# Fitting an antibody to 5-hydroxyisourate hydrolase

This site on 5-hydroxyisourate hydrolase mixes greasy leucines with histidines, charged side chains and exposed loop backbone. A binder has to cover the nonpolar parts while offering partners to the polar groups it takes out of water. Here that task fell to an antibody Fv. All structures and binding effects were predicted from computer models, not measured.

Target: MKNNPITTHVLDTSLGKPASGITIELLVQQDNKWRLLSSAVTNEDGRITDWQDNTWYQEKVDEQLFGTYKIVFLLEPYWQQQNLTAFYPSVDINFKLEDTRHHHIPLLLSPYGYSTYRGS

Starting Fv: VH: QVELVQSGAEVKKPGESLKISCKGSGYTSPMTEYGWVRQAPGKGLEWMGEIIELILWPEYSPSFQGQVTISADKSISTAYLQWSSLKASDTAMYYCARTSDGIGALDYWGQGTLVTVSS VL: DIALTQPASVSGSPGQSITISCTGTSSDFGSDSYISWYQQHPGKAPKLMIYEETYRPSGVSNRFSGSKSGNTASLTISGLQAEDEADYYCSSTNISKSYTVFGGGTKLTVL

The prefixes H: and L: mark the antibody's heavy and light chains, and unprefixed residues belong to the target. Numbering is sequential along each chain.

## Step 1: H:E59R and L:D32L

H:E59 sat near the similarly charged D45, and L:D32 rested against T49. Adding both mutations was predicted to make little difference, so the starting design stayed.

H:R59 formed a salt bridge with D45, and L:L32 touched N4 and T49. However, H:D101 lost its bonds to H9, R47 and H104, which may have cancelled any gain.

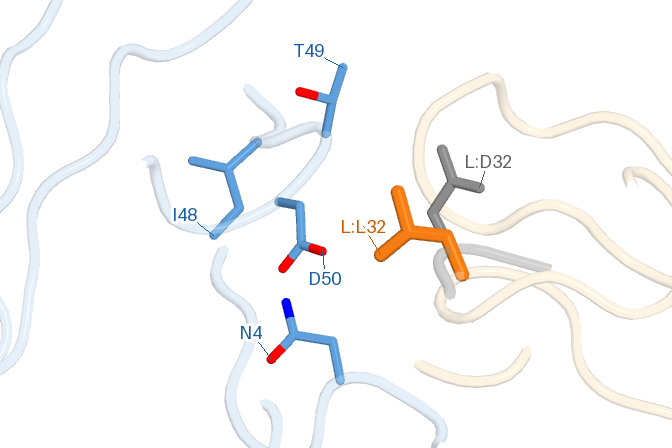
L:D32L near N4, T49 and D50, with the old side chain gray, the new one orange and target residues blue. Only one of the repeated predictions is pictured each time, with dashes for its possible hydrogen bonds; some don't hold up in repeat predictions, and the text doesn't count them.

## Step 2: L:Y34N and L:S96F

L:Y34 touched N3 and H102 and hydrogen-bonded to the N4 backbone, while L:S96 contacted N43 and T49. The mutations left the Fv a much weaker predicted binder and were dropped.

No reliable binding pose emerged, so contacts could not explain the loss.

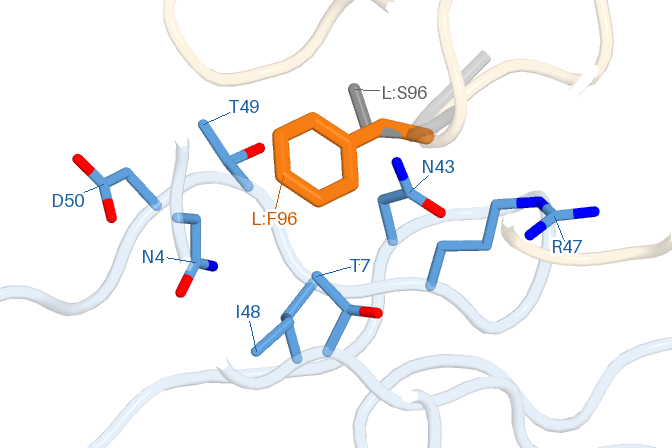
L:S96F with N43, R47 and T49.

## Step 3: H:I52L and H:G102D

H:I52 in CDR-H2 grazed H9 and L11, and H:G102 in CDR-H3 made a backbone hydrogen bond to the target's H102. Compared with the start, the pair was predicted to enhance affinity and was kept.

H:L52 settled against L11, while H:D102 retained the backbone bond and reached G119. Either a better-shaped hydrophobe or the added loop contact could have helped.

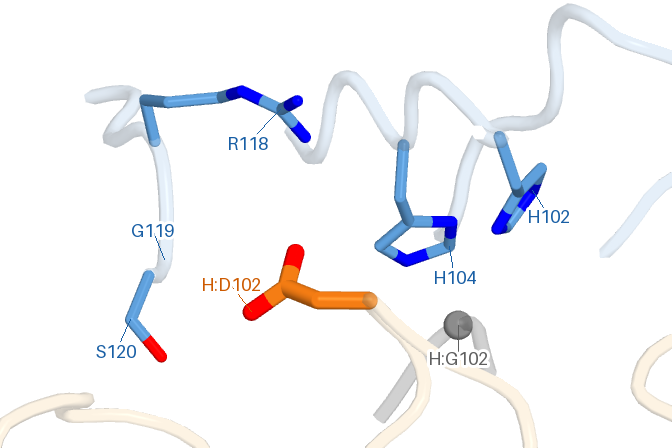
H:G102D beside target residues H102, H104, G119 and S120.

## Step 4: L:Y51F and L:Y55M

Framework residue L:Y51 brushed R101, while L:Y55 in CDR-L2 touched R101 and hydrogen-bonded to T100. Adding these mutations was expected to leave binding about the same, and neither was kept.

Both new side chains lay against R101, which gained a salt bridge to L:E52. The T100 bonds disappeared, suggesting an even trade.

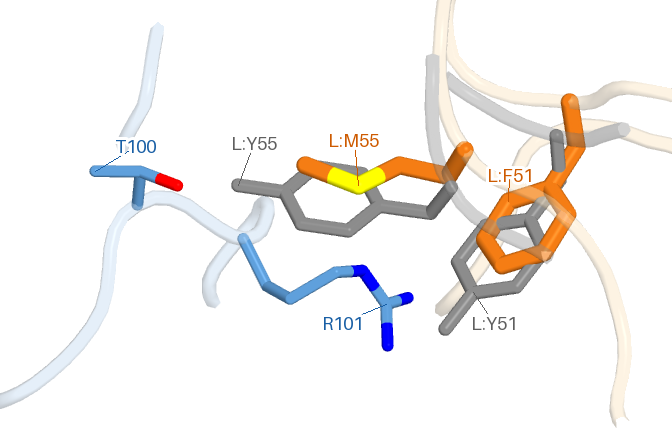
L:Y55M and L:Y51F beside T100 and R101.

## Step 5: L:Y34R and L:K97T

L:Y34 in CDR-L1 still contacted N3, N4 and H102, whereas L:K97 in CDR-L3 hardly reached D45. The mutations left the Fv a stronger predicted binder and were carried forward.

L:R34 kept the N3 contact and the N4 backbone bond, a natural job for a hydrogen-bond donor like arginine. L:T97 stayed peripheral, and H:D101 regained its bond to H9. The contacts did not reveal which mutation mattered.

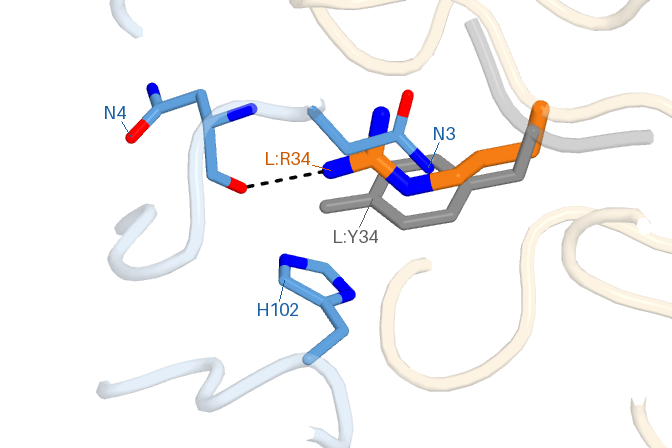
L:Y34R with N3, N4 and H102.

## Step 6: H:D101G and L:T97I

H:D101 formed a salt bridge with R47 and contacted H9, H102 and H104, while L:T97 skimmed D45 and R47. Compared with the best design so far, the pair was predicted to roughly preserve affinity. It was not adopted.

Both new residues made only faint contact. Neighboring H:D102 picked up H104 and the S120 backbone, perhaps compensating for the missing aspartate.

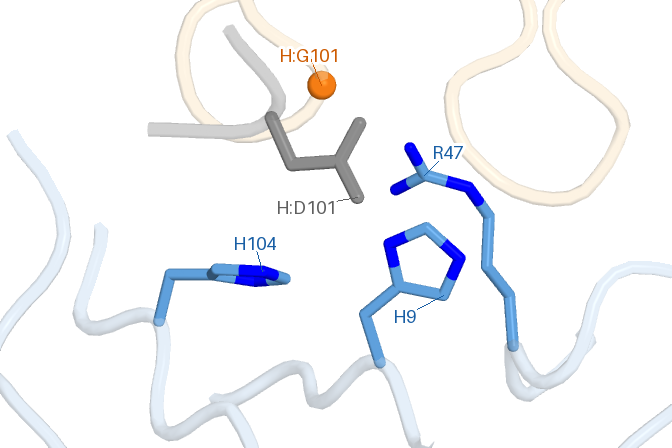
H:D101G near H9, R47 and H104.

## Step 7: L:R34P and L:S98D

L:R34 held N3 and the N4 backbone, and L:S98 lay at the edge of R47. Adding the mutations was predicted to make binding far weaker, so both were discarded.

L:D98 gained a salt bridge to R47, but L:P34 lost the N4 bond and scarcely met N3. Proline donates no hydrogen bond and constrains the backbone, which may have outweighed the new charge pair.

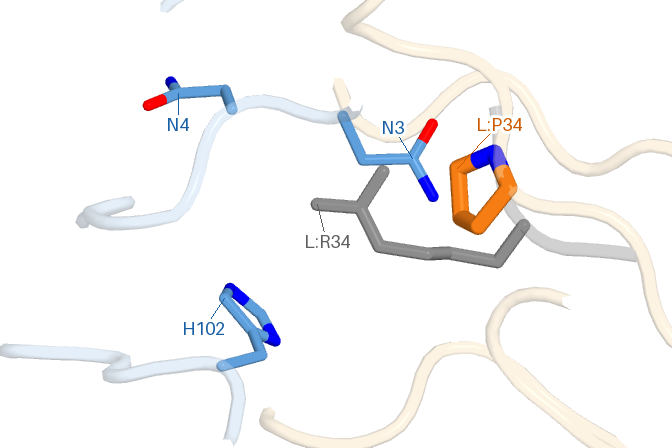
L:R34P beside N3, N4 and H102.

## Step 8: H:E33K and L:R34Y

H:E33 in CDR-H1 formed a salt bridge with R47, while L:R34 engaged N3 and N4. These mutations left a much weaker binder in the model and were not kept.

L:Y34 recovered its earlier contacts, but H:K33 put a positive charge beside R47. Turning attraction into repulsion was probably the larger cost, though the return to tyrosine may have contributed.

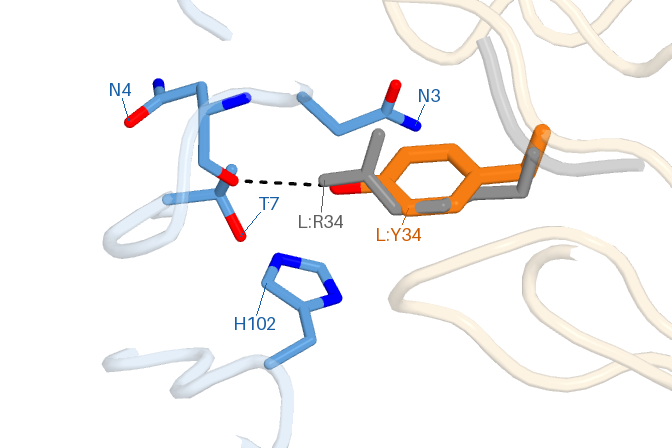
L:R34Y with N3, N4, T7 and H102.

## Step 9: H:S29W and L:F29I

H:S29 only grazed Y117, as L:F29 did M1. Against the best design so far, the pair was predicted to reduce affinity and was set aside.

H:W29 spread across Y117, G119 and S120. Meanwhile L:I29 made no lasting contact, and L:S31 lost its bonds to N4 and D50. The phenylalanine may have supported the shape of CDR-L1.

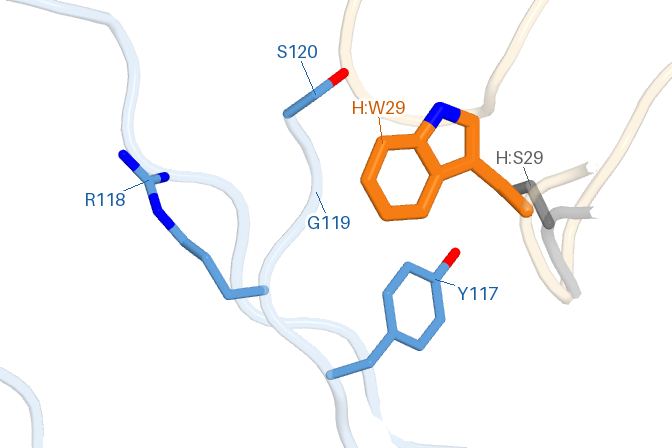
H:S29W near Y117, G119 and S120.

## Step 10: H:M31L and L:S31Q

H:M31 nestled among H9, L11, P106, L108 and Y117, while L:S31 touched M1 and bonded to N4 and D50. Adding both mutations was expected to leave binding essentially unchanged, and the best design so far stood.

H:L31 kept most of the nonpolar contacts, and L:Q31 kept both hydrogen bonds. Similar chemistry apparently did a similar job.

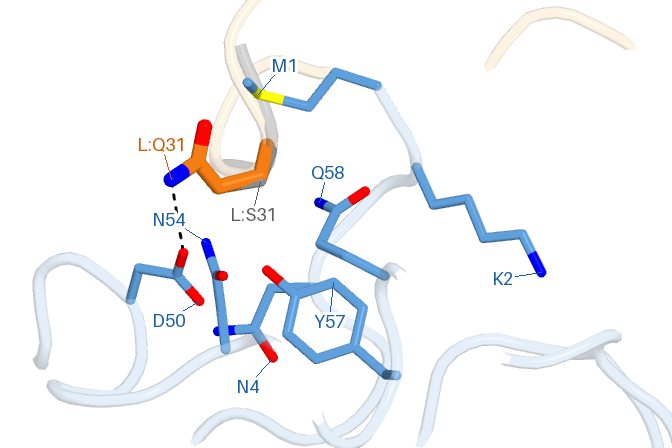
L:S31Q with M1, N4 and D50.

## Step 11: H:L54D and L:T97S

H:L54 in CDR-H2 leaned on L108, and L:T97 remained at the fringe of D45 and R47. The mutations left the Fv a weaker predicted binder and were dropped.

L:S97 was just as peripheral, but H:D54 nearly lost L108. A water-loving carboxylate was probably a poor partner for that leucine.

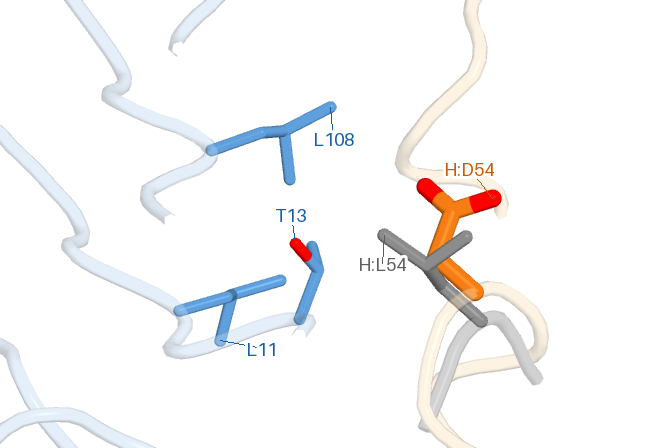
H:L54D beside L11, T13 and L108.

## Step 12: H:W57Y and L:E52L

H:W57 covered K17 and P18, and L:E52 rested against H102. Compared with the best design so far, the pair was predicted to reduce affinity sharply and was rejected.

H:Y57 kept only P18, while L:L52 still touched H102. The smaller ring may have covered too little, although removing an acid near R101 and H102 could also have hurt.

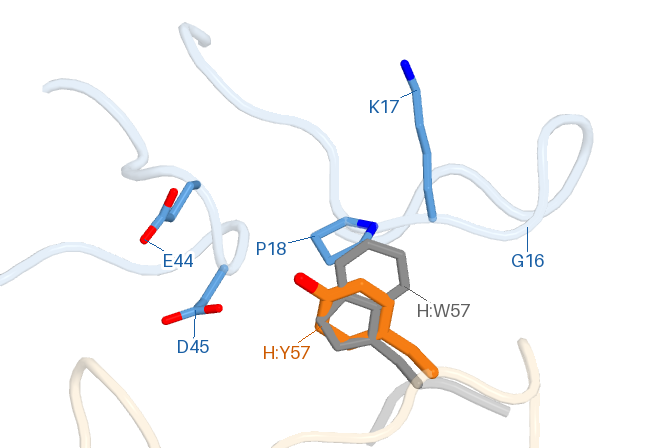
H:W57Y near G16, K17 and P18.

## Step 13: L:S31W and L:R34M

Both CDR-L1 residues bonded to the N4 backbone, with L:S31 also contacting M1 and D50, and L:R34 touching N3. Adding the mutations was predicted to make binding much weaker, so neither was kept.

L:W31 retained its hydrogen bonds, but L:M34 traded N3 and N4 for H102. Methionine's side chain cannot donate a hydrogen bond, a plausible cause alongside tryptophan's bulk.

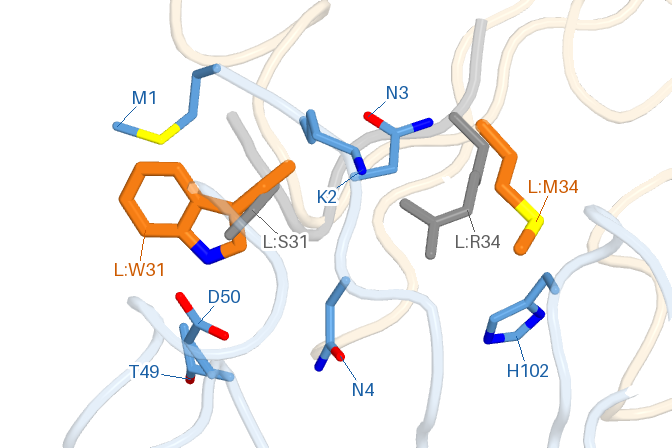
L:S31W and L:R34M with M1, N3, N4, D50 and H102.

## Step 14: H:M31V and L:E53D

H:M31 still occupied the patch around L11, L108 and Y117, and L:E53 hydrogen-bonded to N3. The mutations left the Fv a stronger predicted binder and were kept.

H:V31 held those three partners while giving up H9 and P106, and L:D53 kept the N3 bond. H:D102 gained contacts with H104 and S120. Shorter side chains may have sacrificed less flexibility on binding.

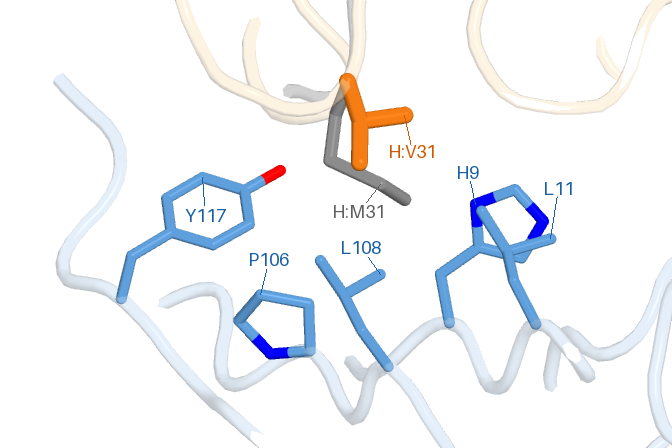
H:M31V among H9, L11, P106, L108 and Y117.

## The resulting design

The best design overall carried H:M31V, H:I52L, H:G102D, L:Y34R, L:E53D and L:K97T. It was predicted to bind far better than the start, with a confidently modelled interface.

Final Fv: VH: QVELVQSGAEVKKPGESLKISCKGSGYTSPVTEYGWVRQAPGKGLEWMGEILELILWPEYSPSFQGQVTISADKSISTAYLQWSSLKASDTAMYYCARTSDDIGALDYWGQGTLVTVSS VL: DIALTQPASVSGSPGQSITISCTGTSSDFGSDSRISWYQQHPGKAPKLMIYEDTYRPSGVSNRFSGSKSGNTASLTISGLQAEDEADYYCSSTNISTSYTVFGGGTKLTVL

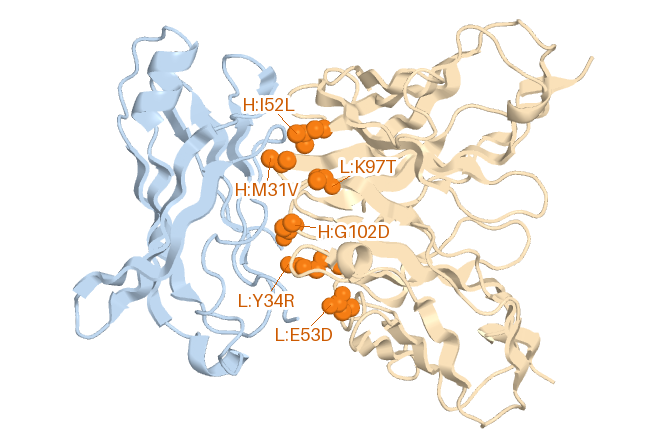
The final complex, with the target pale blue, the binder pale orange and mutated side chains as orange spheres.

## What this target wants

Because mutations came in pairs, preferences at single positions remain inferences. The predictions favored aliphatic side chains at H:31, H:52 and H:54 against the L11, L108 and Y117 patch, and tryptophan at H:57 over K17 and P18.

On the polar side, they favored an acid at H:33 facing R47, aspartates at H:102 near S120 and L:53 near N3, and a long donor such as arginine at L:34 reaching the N4 backbone. H:D101 appeared replaceable despite its many contacts.

The models argued against a positive charge at H:33, an acid at H:54, and changes that loosened CDR-L1's hold on the target's N-terminal loop, even when new contacts formed elsewhere.